# Reading a minibinder's interface with a HAD family hydrolase

The target is a HAD family hydrolase from Actinomycetes, or possibly one domain of it: MAAYRRFWEPHTITDPQVRPVWEGLRERGLRVGVLSNTIWSRDYHREIFERDGVLDLLDADLYSSEIDHVKPHPEAFRAICRALGVEPEAAVYVGDRMFEDVHGPQQVGMRAIWVPHSTLPENQKVEVTAVPDARAHELLDVLSVVDGWLADARG

The starting binder has 63 residues: LSPEARRRENQRILDDFNEAFIDELRRIALTAKSEEDSVRRVREAQARARQFLPDFERAVAAQ

This is the structural model for those sequences.
Amino acid sequence: MAAYRRFWEPHTITDPQVRPVWEGLRERGLRVGVLSNTIWSRDYHREIFERDGVLDLLDADLYSSEIDHVKPHPEAFRAICRALGVEPEAAVYVGDRMFEDVHGPQQVGMRAIWVPHSTLPENQKVEVTAVPDARAHELLDVLSVVDGWLADARG
Amino acid sequence: LSPEARRRENQRILDDFNEAFIDELRRIALTAKSEEDSVRRVREAQARARQFLPDFERAVAAQ
């Protein structure tokens, strides 16, 4: 199944669920950040976010092309939390790679939501010992997970 | 190749380069002998990527 990609572009679009998820998080009083291991520059990613109408929803962003400590290094997560003005224990990381996106944030006390991209796991697997705090089948599920955690914190 | 097929192939190549970079960062995280070794190798990977990217930026601009 070929994705409906635009003509020759390094990335075609932001996931269509990003906007409702980021809006939903902001409506809940949460700040939104991006911490990404990527070869591409901040300007490249911001141009895509701006084109797709979500850049103004983003409070902070850090990219491995430009920083010394990259996922899963603990300082990468501390840095994005500092940029967002939150303690790691009050933050949630969402990603699809167990080593970088589950183990990584958990090292500093962040919660991790795992959102798998593929439903076809390999028999020849990467050793992963971390257990995500929640699993989401699609990005929109993040809002339901966060709602549950916010409700627990209020009592 | 048709123009559409060539564009899809170019996108696949660019995605492969991004994945290779991510894989290199993972190898550094798993094998670094010290904090200094980790930072040095990350910076080296970033420098190689910067030298590589101008060719792809030119190709992207030609769309």
């Amino acid at each position: 199944m070929a994705a409906y990609r635009r003509f020759w572009e390094p990335h075609t679009i932001t996931d269509p669920q990003v906007r409702p998820v980021w809006e939903g998080l902001r409506e809940r009083g949460l700040r939104v950040g991006v911490l990404s291991n990527t070869i591409w520059s901040r300007d490249y990613h911001r141009e895509i976010f701006e084109r797709d109408g979500v850049l103004d929803l983003l409070d902070a962003d850090l990219y491995s092309s430009e920083i010394d400590h990259v996922k899963p290094h603990p300082e990468a997560f501390r840095a994005i939390c500092r940029a967002l003005g939150v303690e790691p224990e009050a933050a949630v990381y969402v990603g699809d790679r167990m080593f970088e996106d589950v183990h990584g944030p958990q090292q500093v006390g962040m919660r991790a939501i795992w959102v798998p991209h593929s439903t076809l796991p390999e028999n020849q697997k990467v050793e992963v010992t971390a257990v995500p705090d929640a699993r989401a089948h699609e990005l929109l599920d993040v809002l339901s997970v966060v709602d549950g955690w916010l409700a627990d914190a209020r009592g | 190749l048709s123009p559409e097929a060539r564009r899809r192939e170019n996108q696949r190549i660019l995605d492969d380069f991004n994945e290779a970079f991510i894989d290199e960062l993972r190898r550094i995280a798993l094998t670094a002998k010290s904090e200094e070794d980790s930072v040095r190798r990350v910076r080296e990977a970033q420098a190689r990527a910067r030298q590589f990217l101008p060719d792809f930026e030119r190709a992207v601009a030609a769309q």

The site is mostly loops: target N37 to W40, S64 to H73, and R97, with F99 and E100 on a helix. The binder lays two helices across it. Every structure and binding effect here is computed, not measured in a lab.

Each variant is compared with the working design, the best one so far. Changes are always to the binder.

## 1. N18Q, S38Y and A45L

Q: Binder N18 rests on target I39 and hydrogen-bonds to its backbone, while binder S38 and A45 have no steady partner. Which way, if any, do N18Q, S38Y and A45L move binding?

A: Predicted binding stays about put, so we keep the starting design. Q18 adds a hydrogen bond to target T38, Y38 reaches the target's H69–H73 loop, and L45 finds no partner. Binder V42 and A49 lose contacts, perhaps offsetting the gains.

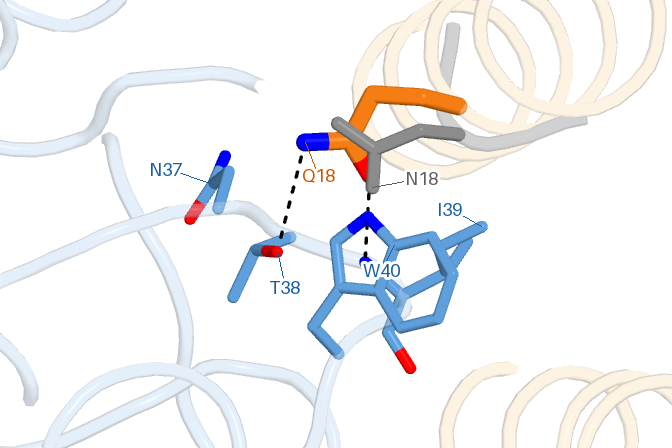
N18Q beside target N37 to W40, with the old side chain gray, the new one orange and the target blue. Only one of the repeated predictions is pictured each time, with dashes for its possible hydrogen bonds; a bond that most other predictions lack is treated as absent in the text.

## 2. R26H and Q63R

Q: Binder R26 lies against target F99 and forms a salt bridge with E100, near the like-charged R97. Binder Q63 has no steady contact. Do R26H and Q63R tighten or loosen the grip?

A: They loosen it sharply in the prediction, leaving no reliable bound arrangement. Histidine is shorter and mostly uncharged, so losing the salt bridge is a plausible cause, though Q63R may contribute.

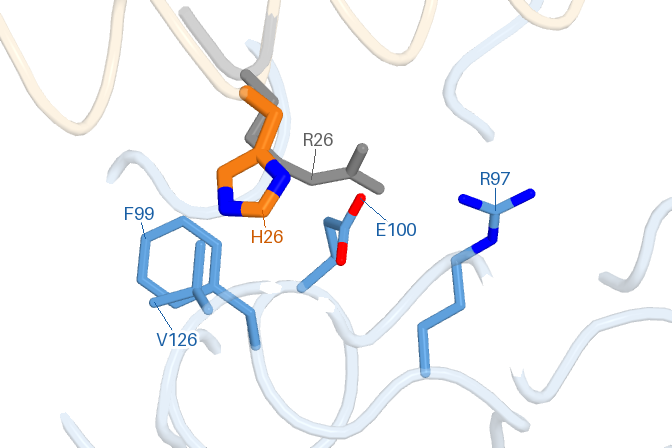
R26H with target R97, F99, E100 and V126.

## 3. D15S and Q63S

Q: Binder D15 only grazes target P10, and binder Q63 is free of the target. Do D15S and Q63S sacrifice binding strength?

A: Yes, a great deal of predicted strength goes. Neither serine holds a contact, and binder Q46 slips off target S65. Such small differences don't explain so large a drop.

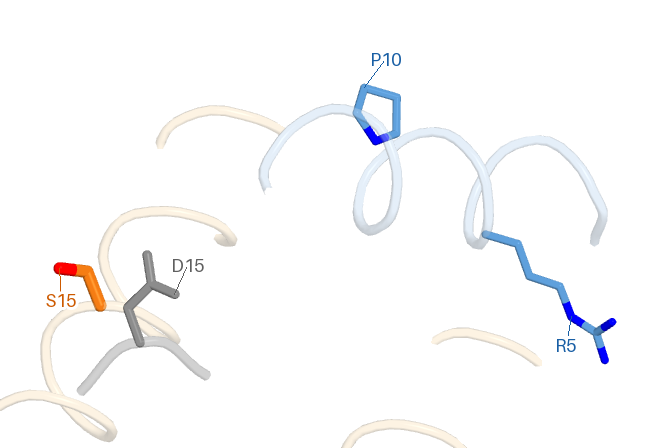
D15S near target R5 and P10.

## 4. N18Q and F21Y

Q: Binder N18 bonds to the backbone of target I39, and binder F21 sits against target T38 and I39. What is the net effect of N18Q and F21Y?

A: A net gain in predicted binding, and this becomes the working design. Both residues keep their contacts and add a hydrogen bond, Q18 to target T38 and Y21 to target S64. Binder F17 also settles onto target I39. Extra reach and a hydroxyl probably suit the polar rim of this greasy patch, but neither change is tested alone.

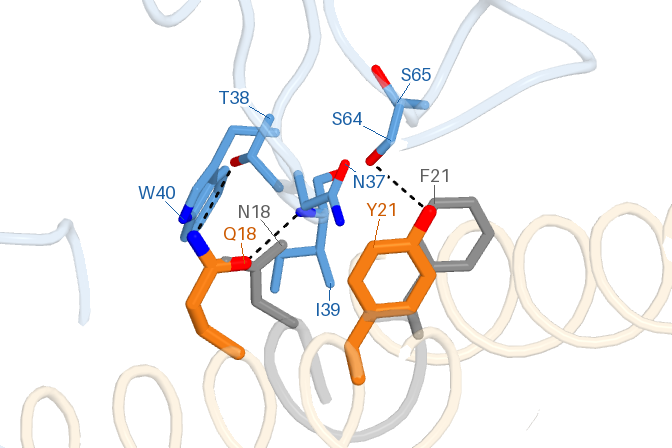
N18Q and F21Y with target N37 to W40, S64 and S65.

## 5. Q18R and E35R

Q: Binder Q18 hydrogen-bonds to target T38 and I39, and binder E35 to target H69 and H73. Would Q18R and E35R strengthen the grip?

A: No, the predicted grip is far weaker, and the binder's placement becomes uncertain. Two long, positive side chains may fit poorly where compact polar groups made the bonds. Either could be responsible.

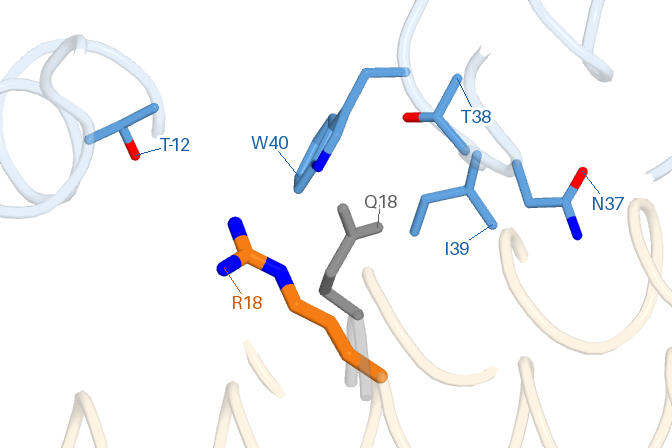
Q18R with target T12 and N37 to W40.

## 6. F17Y and S38Y

Q: Binder F17 leans on target I39, while binder S38 makes no lasting contact. In what direction do F17Y and S38Y move binding?

A: Upward, by prediction, and both are carried forward. Y17 stays on target I39. Y38 lies against target H69 and H73 and hydrogen-bonds to the backbone of V70, although binder V42 loses touch with that valine. The ring plausibly fills space that serine leaves empty, but S38Y brought no overall gain in variant 1, so context seems to matter.

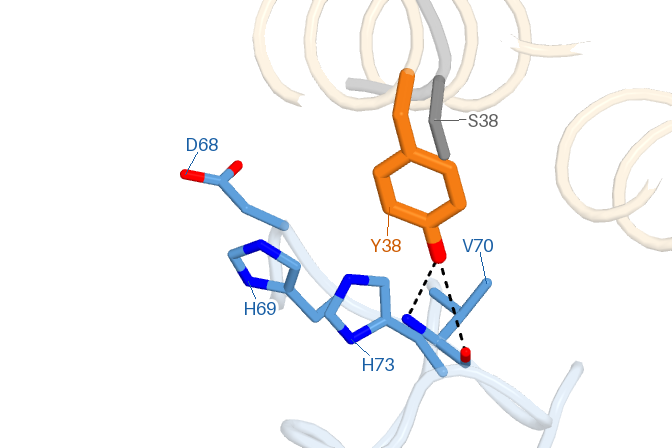
S38Y with target D68, H69, V70 and H73.

## 7. Y17S, E19R and R26N

Q: Binder Y17 covers target I39, and binder E19 pairs with target R97. Binder R26 pairs with target E100 and touches F99, Q124 and V126. Do Y17S, E19R and R26N tighten or loosen the grip?

A: The modelled grip loosens drastically, with no trustworthy docking. The changes remove a ring and both salt-bridging residues, and put a positive charge where it could repel target R97. As in variant 2, losing R26 is a suspect.

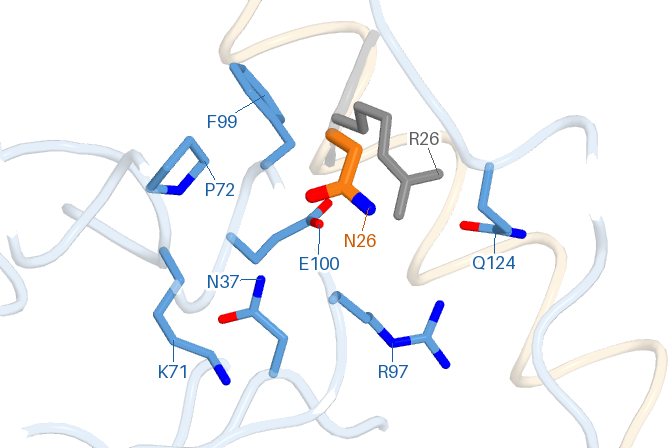
R26N laid onto the earlier design's pose, with target N37, K71, P72, R97, F99, E100 and Q124.

## 8. E35Y, V39K and Q46H

Q: Binder E35 bonds to target H69 and H73, binder V39 touches target D68, and binder Q46 bonds to the backbone of target S64 and I67. Do E35Y, V39K and Q46H sacrifice strength?

A: Yes, predicted strength falls. H46 keeps the backbone bonds, but Y35 holds only target H69, and K39 finds no steady partner. Binder R43 loses its salt bridge to target D68, and binder Y38 comes off H69. The hold on this loop appears disturbed.

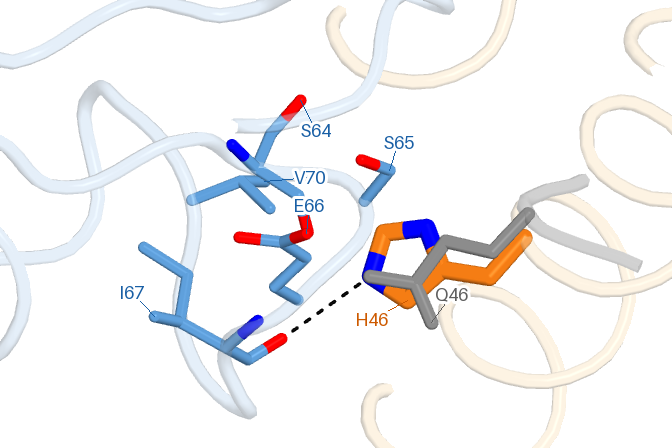
Q46H with target S64 to I67 and V70.

## 9. A29S, Q46R and P54E

Q: Binder A29 sits against target P72 and F99, binder Q46 bonds to the backbone of target S64 and I67, and binder P54 has no steady partner. What is the net effect of A29S, Q46R and P54E?

A: A computed net gain, and all three join the working design. S29 keeps alanine's contacts. R46 gives up the bond to target S64 but forms a salt bridge with D68, against which binder V42 and R43 now nestle. E54 has no steady contact, yet replacing a proline may steady the second helix. Credit can't be assigned to one change.

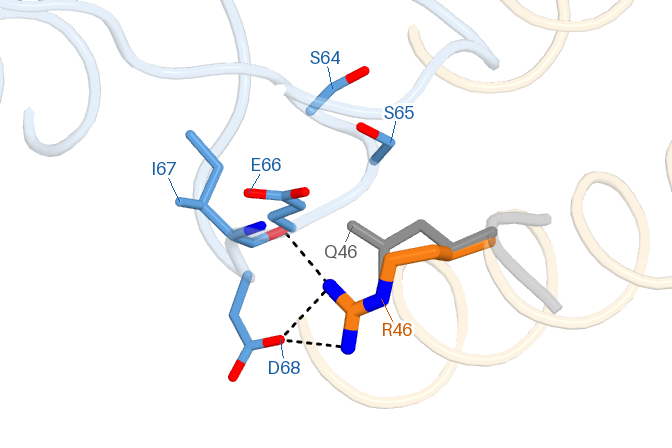
Q46R with target S64 to D68.

## 10. Q18S, S29I and V39N

Q: Binder Q18 grips target T38 and I39, binder S29 meets target P72 and F99, and binder V39 rests on target D68. Would Q18S, S29I and V39N strengthen the grip?

A: No, the predicted grip weakens. I29 adds contact with target H73, but S18 and N39 only brush the surface, and binder Y21 loses its bond to target S64. Serine is probably too short to do glutamine's job, though V39N may share the blame.

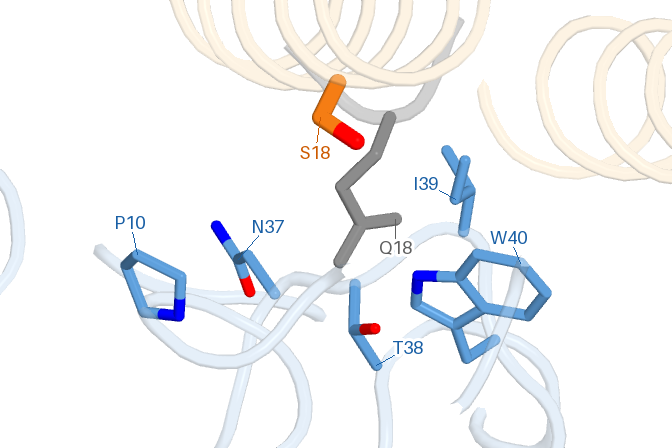
Q18S with target P10 and N37 to W40.

## 11. V42A and L53A

Q: Binder V42 touches target D68, and binder L53 lies on target I39 and W40. Which way do V42A and L53A move binding?

A: Downward, in the model. A42 hardly reaches target D68, A53 has no steady contact, and binder Q18 no longer lies against target I39. Trimming both side chains likely leaves gaps and uncovers hydrophobic surface.

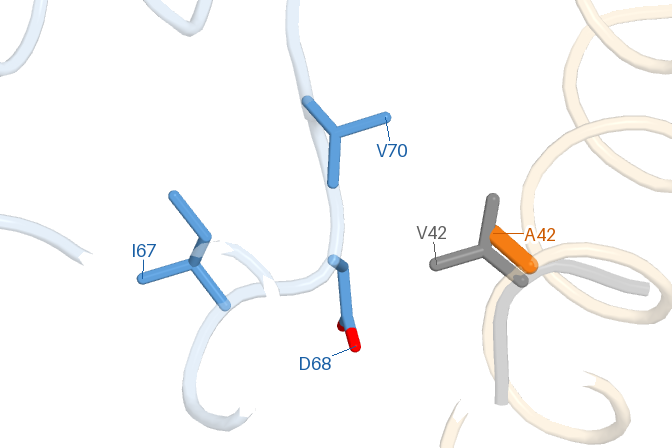
V42A with target I67, D68 and V70.

## 12. L1M, S29F and R46Q

Q: Binder L1 has no steady contact, binder S29 meets target P72 and F99, and binder R46 engages target S65, I67 and D68. Do L1M, S29F and R46Q tighten or loosen the grip?

A: Likely neither, by prediction, so the working design stands. M1 stays free, F29 adds target H73, and Q46 trades the salt bridge for a backbone bond to target S64. Gains may balance losses, but arginine at 46 looks dispensable here.

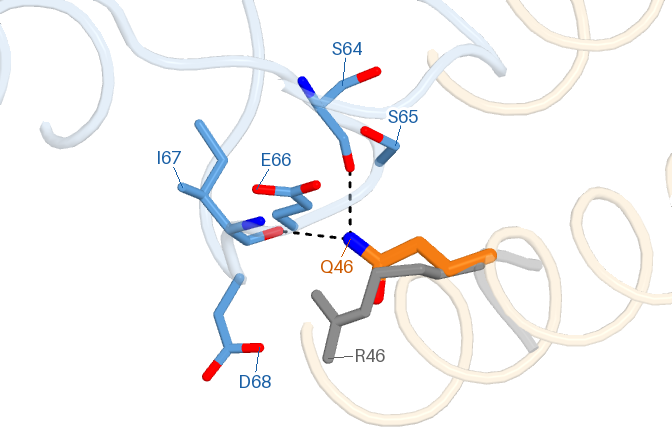
R46Q with target S64 to D68.

## 13. E19Y and Y21Q

Q: Binder E19 forms a salt bridge with target R97. Binder Y21 covers target T38 and I39 and bonds to S64. Do E19Y and Y21Q sacrifice strength?

A: No, predicted strength is roughly preserved, though neither is adopted. Y19 only skims target R97, and Q21 keeps just I39. The contacts don't explain this tolerance, which suggests that neither the salt bridge nor the tyrosine's hydrogen bond is essential.

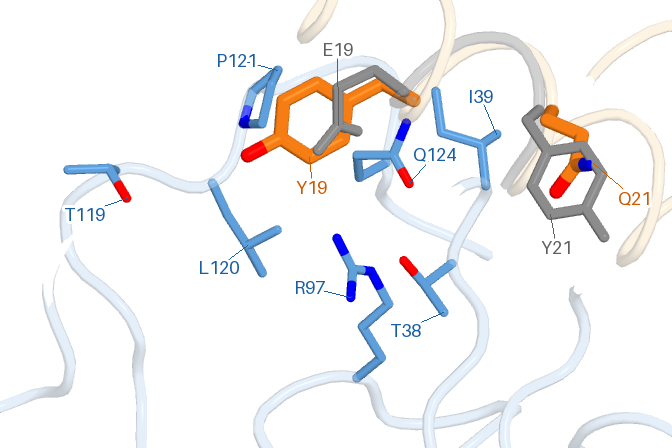
Y21Q and E19Y with target T38, I39, R97, T119, L120, P121 and Q124.

## 14. Y17F and L53I

Q: Binder Y17 rests on target I39, and binder L53 on target I39 and W40. What is the net effect of Y17F and L53I?

A: No clear net effect is predicted, and the working design stays. Both replacements keep the same partners. Nonpolar bulk seems to be what counts here, with little role for the hydroxyl at 17.

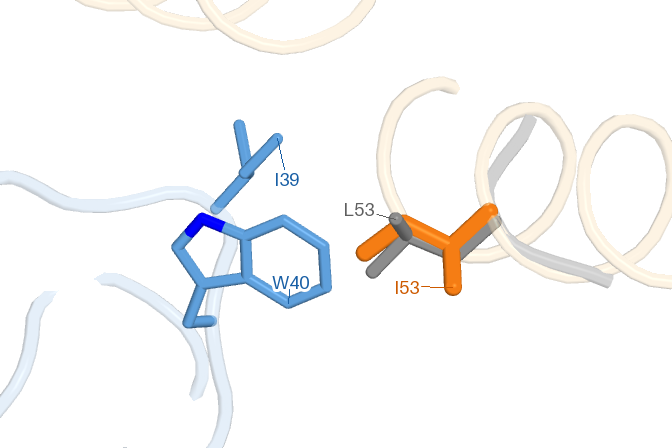
L53I with target I39 and W40.

## 15. E35D and L53I

Q: Binder E35 bonds to target H69 and H73, while binder L53 covers target I39 and W40. Would E35D and L53I strengthen the grip?

A: No, computed binding stays roughly where it was, and neither is kept. The shorter D35 bonds only to target H69, while I53 retains leucine's contacts. One histidine bond may be enough.

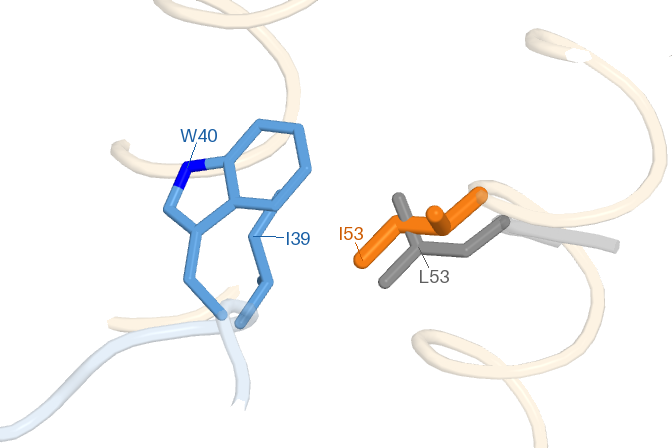
L53I beside target I39 and W40.

## 16. L14E and R43K

Q: Binder L14 lies against target W40, and binder R43 pairs with target D68. In what direction do L14E and R43K move binding?

A: Predicted binding holds about level, so we move on without them. E14 still lies against target W40 and adds a hydrogen bond to it, while K43 preserves the salt bridge. Binder Q18 shifts its bond from target T38 to the backbone of N37. Each replacement apparently covers the old residue's role.

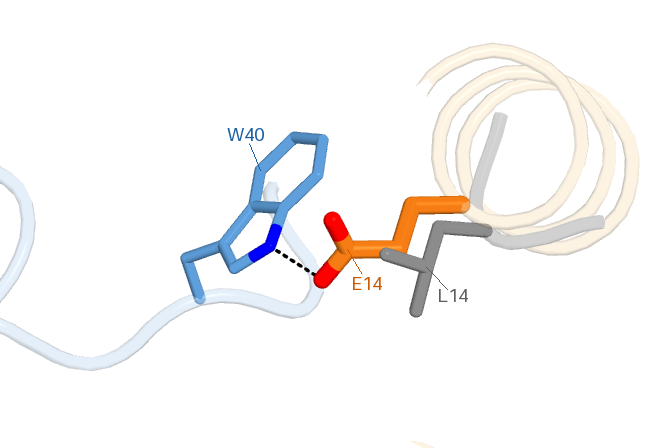
L14E with target W40.

## 17. E35Q and L53I

Q: Binder E35 bridges target H69 and H73, and binder L53 sits on target I39 and W40. Do E35Q and L53I tighten or loosen the grip?

A: Likely neither, the model says, and the working design is unchanged. Q35 bonds to target H73 alone, and I53 keeps both partners. Position 35 seems able to work without a negative charge.

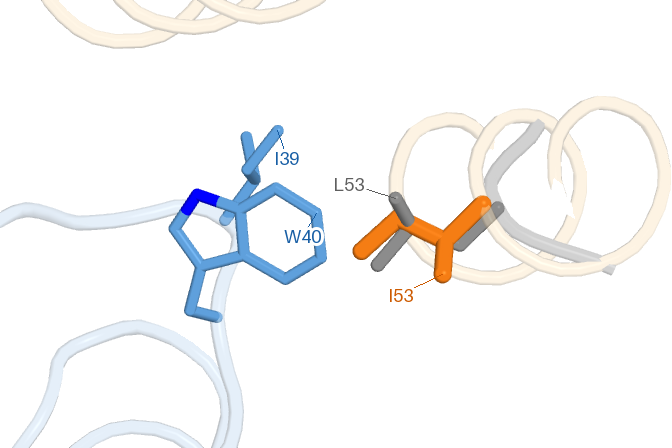
L53I against target I39 and W40.

## What this target wants

The best design is variant 9, which carries F17Y, N18Q, F21Y, A29S, S38Y, Q46R and P54E and is predicted to bind far better than the start: LSPEARRRENQRILDDYQEAYIDELRRISLTAKSEEDYVRRVREARARARQFLEDFERAVAAQ

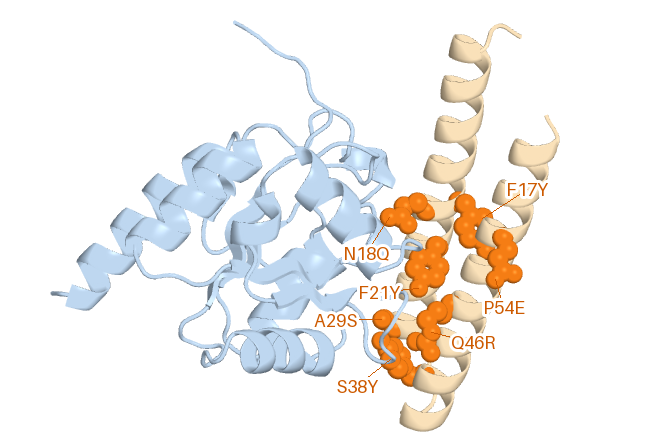
The final complex, with the target pale blue, the binder pale orange and side chains that differ from the start as orange spheres.

Around target T38, I39 and W40, the predictions favor hydrophobic cover with polar edges. That means an aromatic ring at binder 17, leucine or isoleucine at 53, and glutamine at 18 to reach the target's backbone. Binder 14 and 21 are more forgiving.

Along the target's S64–H73 loop, they favor tyrosine at binder 38, a modest hydrogen-bonding side chain at 35 (glutamate, aspartate or glutamine), and valines at 39 and 42. Binder 43 suits arginine or lysine facing target D68, while 46 can be arginine or glutamine. Near target F99 and E100, they favor keeping binder R26, and position 29 accepts small or large residues.

The changes to avoid come from combined variants, so each is a caution: replacing R26 or V39, putting arginine at 18 or 35, and shrinking 17, 18, 42 or 53. The large predicted loss with D15S and Q63S also warns against assuming that residues with little contact are free to change.